Reading mutations in a nanobody designed against a Clp protease subunit

Target, the ATP-dependent Clp protease proteolytic subunit from Pseudonocardiaceae: MLRERVIMLRSEVDDAEANRITAQLLLLEQADPTADIHLYINSPGGLVTAGMAIFDTMRLIRPDVVTWAAGLAAGIAQVLLSEGARGKRYALPHAKIMMRQPTGPPHPDRIQLDLLDRTNREMTAIIAAQTGQPVERIAADSAAGTWFSATEALDYGLVDGIRDRLSRHSH

Starting nanobody (VHH): QVQLVESGGGLVRTGGSLRLSCAASGSIGGKTVSKWYRQAPGLQREWIATISSEGRVQYASSVEGRFTGSRENEETVYLYLNNLEPEDTAVYYCEVTSLSTYRDYWGQGTQVTVSS

The site combines helical target residues, including T131, T151, L154 and D155, with loop residues such as R86, G87, D160 and I162. The nanobody meets it with all three CDRs and part of its framework. Numbering is sequential along each chain, rather than by an antibody scheme.

Nothing here was tested at the bench: all structures and binding effects are computed. Every mutation is in the nanobody, and each mutant is compared with the parent sequence, the best design up to that point.

In CDR2, R56 hydrogen-bonds to the backbone of target T131 and Y156 and rests against Q133. What does R56T do?

Prediction: The mutant is predicted to bind much worse, and no reliable pose emerges. Threonine is probably too short to reach the backbone carbonyls available to arginine.

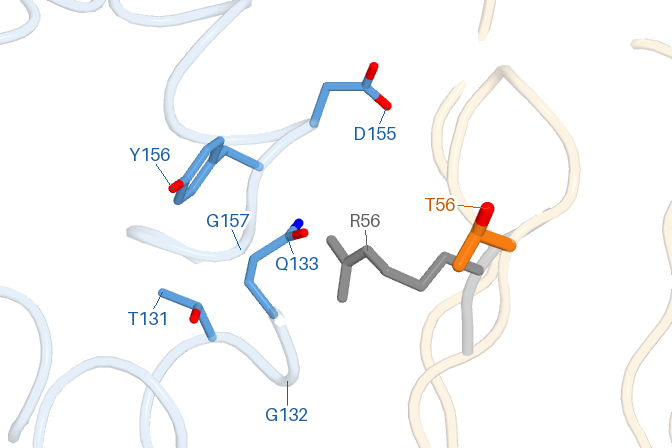
R56T near target T131, Q133 and Y156, with the old side chain gray, the new one orange and target residues blue. Throughout, dashed lines are the polar contacts of just the one model drawn; the text follows the consensus of the predictions, so the two can differ.

R56K changes the same arginine, while Y102F removes the hydroxyl from a CDR3 residue lying against target P93, T151 and I162. How does this pair fare?

Prediction: It is expected to be a far weaker binder, with no dependable placement on the target. Lysine keeps the charge but lacks arginine's broad hydrogen-bonding group, a plausible cause, though Y102F may contribute.

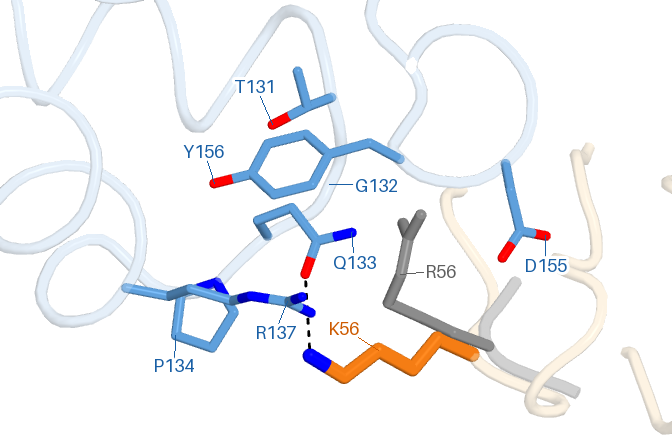
R56K beside target T131, Q133 and Y156.

In CDR2, S52 grazes target D155, and S53 hydrogen-bonds to it through both backbone and side chain. What follows from S52F with S53Y?

Prediction: The mutant is predicted to bind worse. F52 settles against target D155 and G157, but Y53 keeps only the backbone bond, and nanobody Q58 loses contact with target T131. The added bulk apparently does not repay these losses.

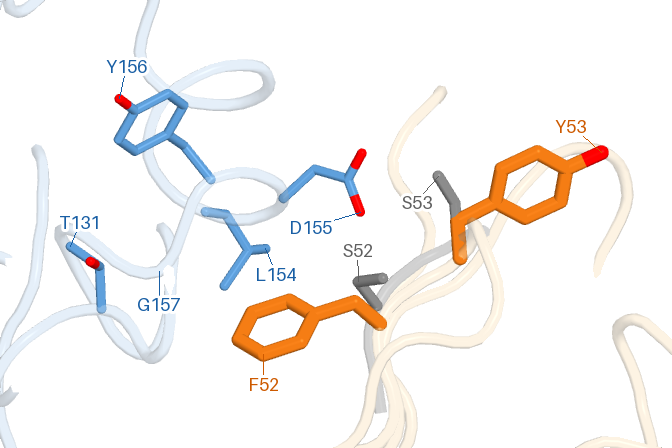
S52F and S53Y near target L154, D155 and G157.

In CDR3, E95 has no lasting target contact, while L99 sits against target L154 and D155. What is the effect of E95D with L99M?

Prediction: The pair is predicted to be beneficial and becomes the parent sequence. D95 still has no stable partner, and M99 lies against target T151 and D155. Elsewhere, nanobody K35 gains packing with target D160, and nanobody Q44 bonds to target K88. A subtle reseating may explain the gain, which cannot be assigned to either mutation.

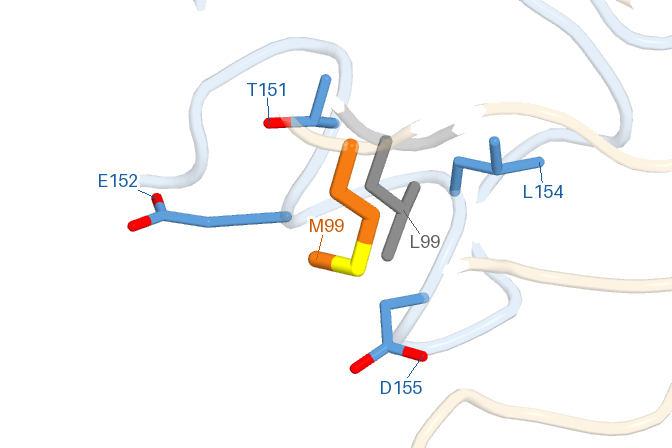
L99M among target T151, L154 and D155.

V33 in CDR1 contacts target L154 and D155, and S98 in CDR3 brushes target T151. How does the complex respond to V33R and S98T?

Prediction: These mutations are predicted to destabilize it greatly, leaving the pose uncertain. A long, charged arginine may fit poorly where valine meets a leucine, but S98T is not tested separately.

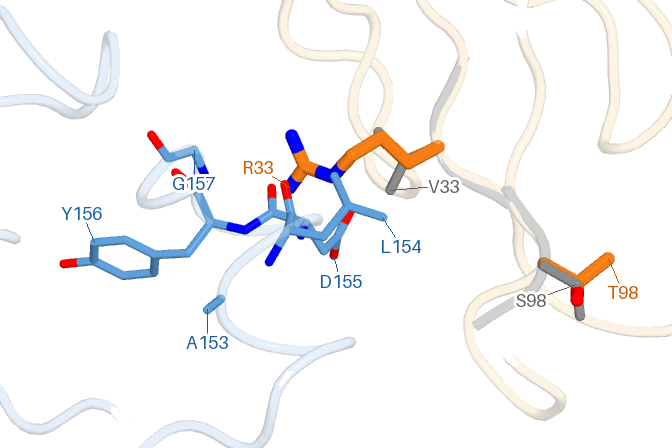
The V33R, S98T mutant overlaid on the parent's pose, near target L154 and D155.

In the current parent, R56 only skims target G132 and Q133, while T97 in CDR3 leans on target L154. What happens with R56V and T97A?

Prediction: This mutant is predicted to bind far more weakly, and its position cannot be modelled with confidence. Valine has no side-chain hydrogen-bond donor and alanine offers L154 less surface, so either could be costly.

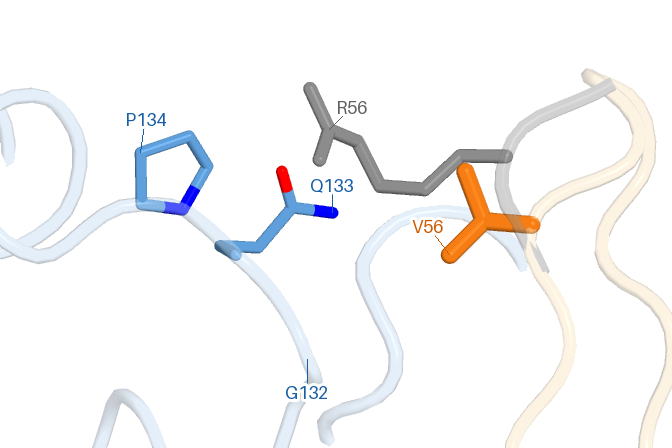
R56V near target G132, Q133 and P134.

M99 contacts target T151 and D155, and Y102 covers target P93, T151 and I162. What comes of restoring leucine with M99L and removing the ring with Y102G?

Prediction: The mutant is predicted to bind more tightly and is the new parent sequence. L99 keeps methionine's partners, while G102 only brushes target T151 and I162. The contacts do not explain the gain; glycine may let CDR3 adopt a more comfortable shape.

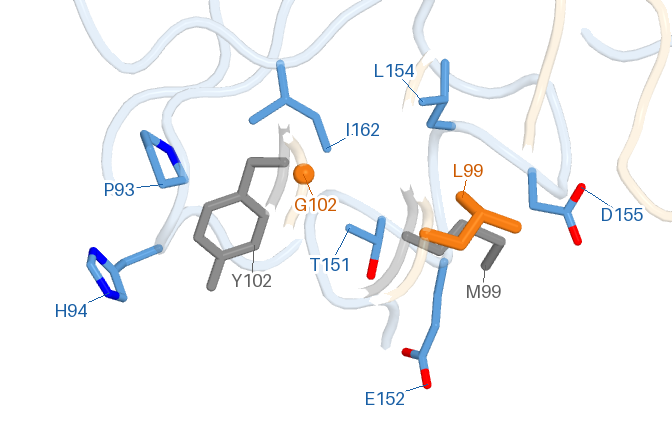
M99L and Y102G near target P93, T151, D155 and I162.

R56 lightly touches target G132 and Q133, as G102 does target T151 and I162. What if both become asparagine, in R56N and G102N?

Prediction: A much weaker binder is expected. N102 rests on target I162, but N56 holds no consistent contact. Lost reach at 56 would fit the earlier mutants, although filling position 102 could also matter.

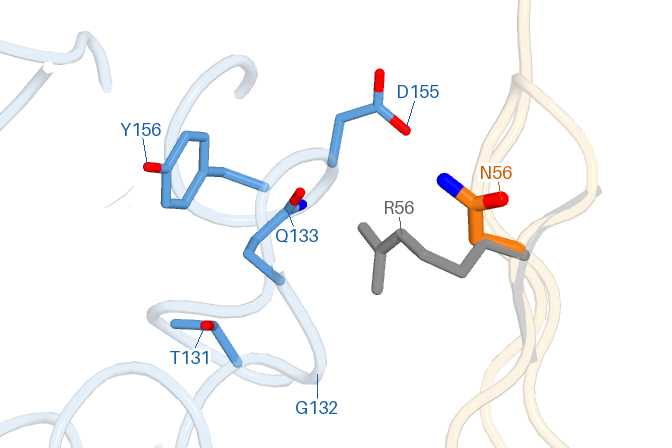
R56N near target T131, G132 and Q133.

D95 has no regular target partner, and S98 just reaches target T151. What do D95Y and S98E do?

Prediction: Together they are predicted to be strongly deleterious. Neither new residue engages the target steadily, and the pose moves. Nanobody Q58 and L99 gain hydrogen bonds to target Q130 and T151, but framework Y37 and Q44 lose their hold on target G87 and K88. The larger side chains may disturb the nanobody's seating indirectly.

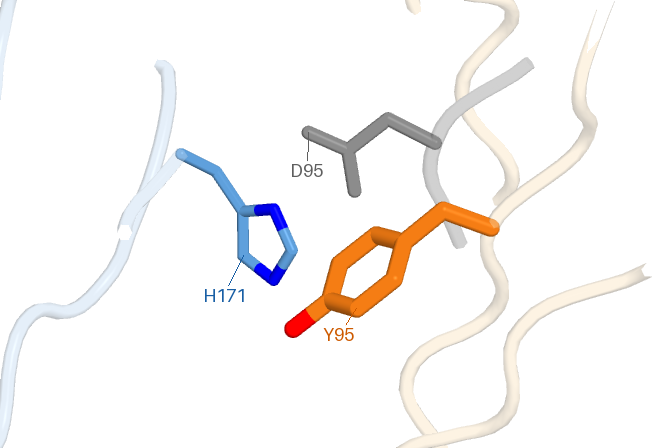
D95Y with target H171.

K35 in CDR1 lies against target D160 and hydrogen-bonds to its backbone. How does K35L compare?

Prediction: K35L is predicted to stabilize the complex and is carried forward. Leucine gives up the hydrogen bond but keeps the packing, and nanobody R56 regains its bond to the backbone of target Y156. Burying lysine's charge may have cost more than its bond returned, even beside an aspartate.

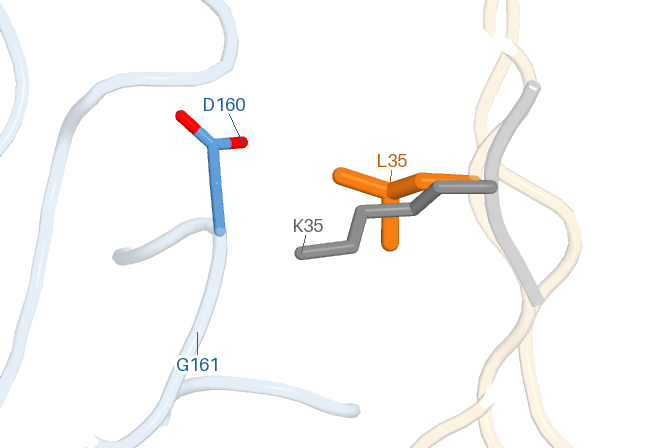
K35L beside target D160 and G161.

S53 bonds to target D155 through backbone and side chain, and T97 contacts target L154. What is the result of S53N with T97I?

Prediction: The mutant is predicted to bind more weakly. I97 still meets L154, but N53 retains only the backbone bond. As with S53Y, the loss suggests that serine's small hydroxyl is well placed for the aspartate, though neither mutant isolates it.

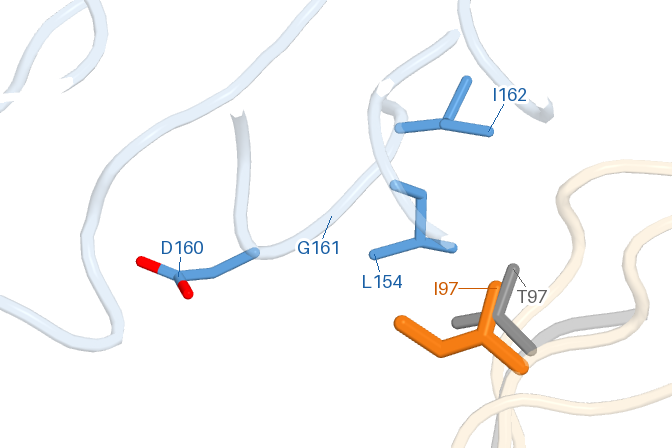
T97I near target L154 and I162.

S98 grazes target T151, while L99 lies across target T151 and D155. How do S98G and L99N affect the design?

Prediction: Binding is predicted to be much worse. G98 has no persistent contact, and the pose shifts as N99 hydrogen-bonds to target D155 and, through its backbone, T151. These bonds may be a poor exchange for leucine's nonpolar surface, and glycine may loosen the loop.

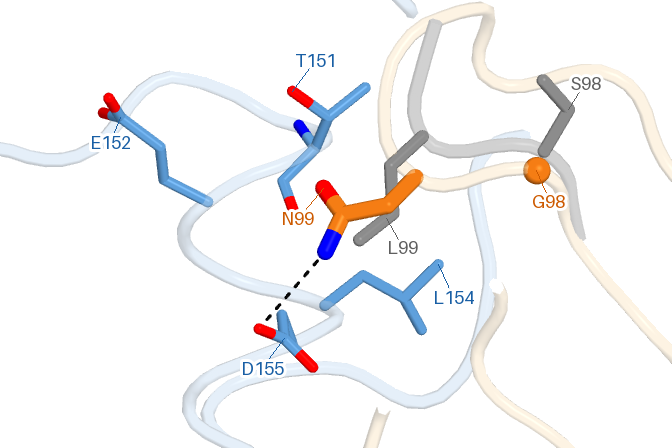
L99N and S98G near target T151 and D155.

V33 touches target L154 and D155, and G102 skims target T151 and I162. What about V33I together with G102Y?

Prediction: This is expected to be a weaker binder. I33 keeps L154 but loses D155, while Y102 contacts target P93, I162 and D164. The returning ring may constrain CDR3, or isoleucine may fit less well than valine.

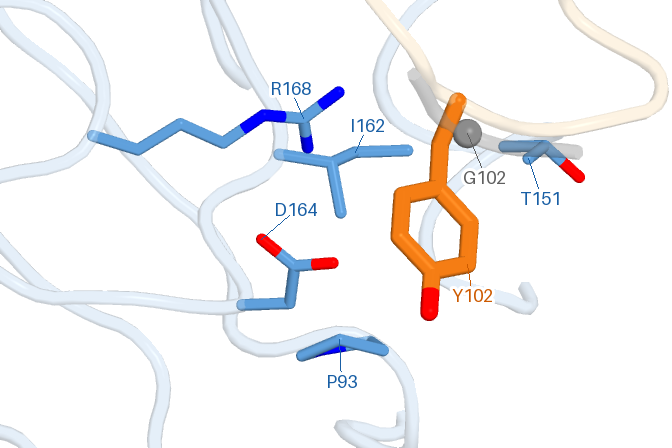
G102Y near target P93, I162 and D164.

T50 in CDR2 makes glancing contact with target R86. What does T50N do on its own?

Prediction: T50N is predicted to be deleterious. Asparagine brushes target R86, R89 and D160 without a steady hydrogen bond, so its amide may lose contact with water and get little in return.

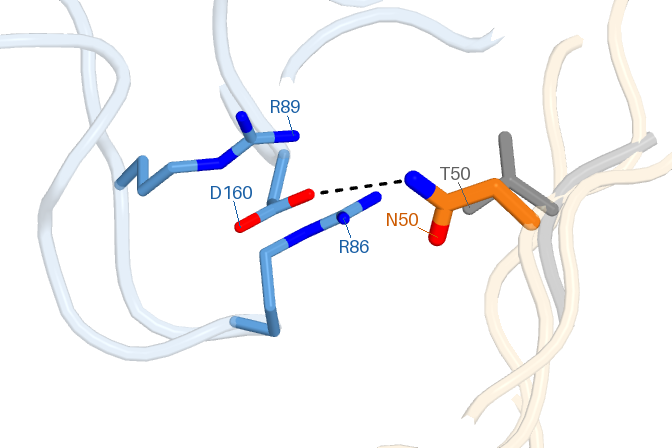
T50N near target R86, R89 and D160.

S98 only just meets target T151, and R103 in CDR3 has no stable partner. What follows from S98N and the charge reversal R103E?

Prediction: The pair is predicted to be neutral, and the parent sequence is kept. Neither new residue contacts the target consistently, which probably explains the tolerance.

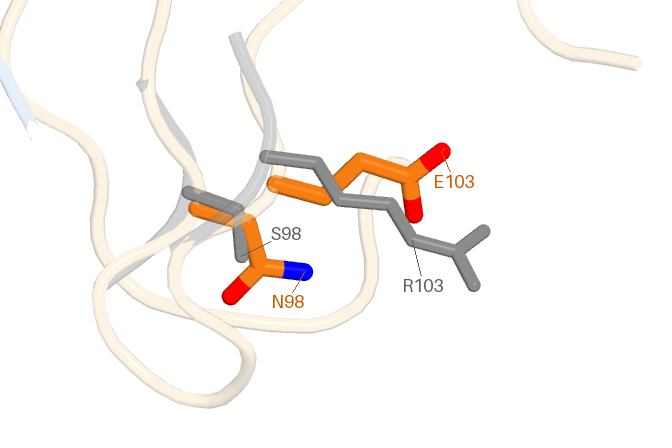
S98N and R103E, with no target residue close enough to be drawn.

L99 rests on target T151 and D155, with G102 lightly touching target T151 and I162. How do L99M and G102P fare?

Prediction: The mutant is predicted to bind worse. M99 keeps the same partners, and P102 sits against T151 and I162. Methionine appeared in an earlier favorable mutant, so proline's rigid backbone is a reasonable suspect, but the effects are not separated.

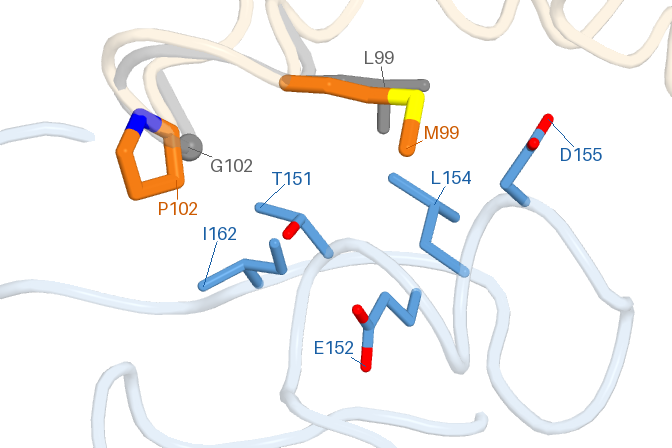
L99M and G102P near target T151, D155 and I162.

R56 now hydrogen-bonds to the backbone of target T131, D155 and Y156, while S98 grazes target T151. What do R56P and S98D do?

Prediction: They are predicted to destabilize the complex. Neither new residue maintains a target contact, and nanobody Q58 trades its bond to the backbone of target A129 for one to T131. Proline cannot donate arginine's hydrogen bonds, which likely accounts for at least part of the loss.

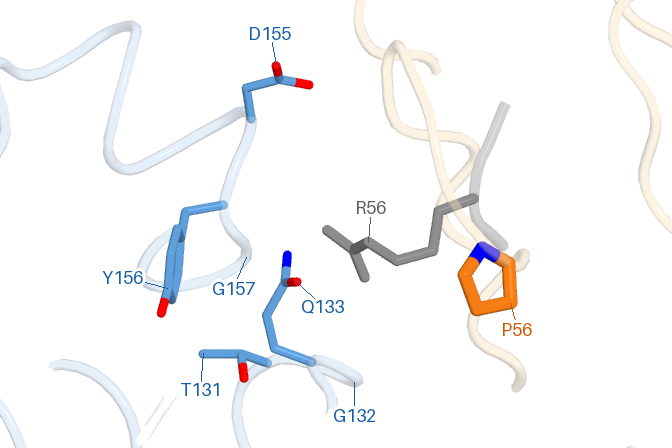
R56P near target T131, D155 and Y156.

The best design overall carries K35L, E95D and Y102G, with position 99 back at leucine. It is predicted to bind much better than the starting nanobody, through a confidently modelled interface.

Final sequence: QVQLVESGGGLVRTGGSLRLSCAASGSIGGKTVSLWYRQAPGLQREWIATISSEGRVQYASSVEGRFTGSRENEETVYLYLNNLEPEDTAVYYCDVTSLSTGRDYWGQGTQVTVSS

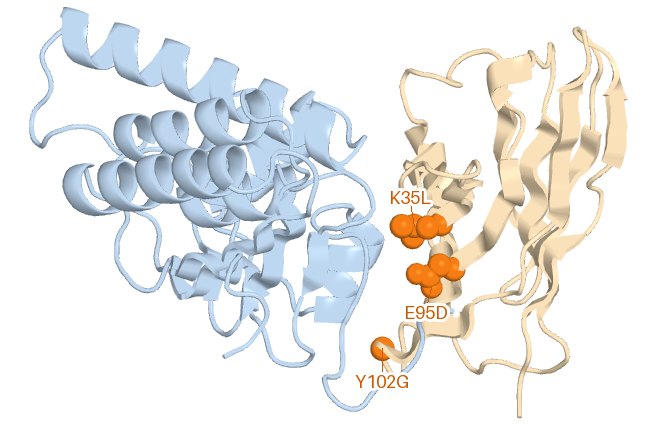
The final complex, with the target pale blue, the nanobody pale orange and side chains that differ from the start as orange spheres.

For this target, the predictions favor a polar grip from CDR2: arginine at 56 to reach the backbone of target T131, D155 and Y156, and serine at 53 for target D155. Every mutant lacking either is predicted to bind worse, although only R56T isolates the effect. Nanobody Q58, never mutated, adds hydrogen bonds to target R86 and A129.

Beside this grip, the predictions favor moderately sized, uncharged side chains: V33 and T97 against target L154, L99 against target T151 and D155, and leucine rather than lysine at 35 against target D160. Glycine at 102 and aspartate at 95 belong to the favored combination, though each arrived with another mutation. The unchanged framework also contributes, with Y37 and W47 at target R86 and G87, Q44 at target T34, D36 and K88, and W106 at target H169 and H171.

The predictions argue against replacing R56 and against asparagine at 50. Less firmly, because the mutations came in pairs, they disfavor bulk at 52, 53 and 95, arginine at 33, asparagine at 99 and refilling position 102. Extra contacts alone are a poor guide here, since several mutants gain them and are still predicted to bind more weakly.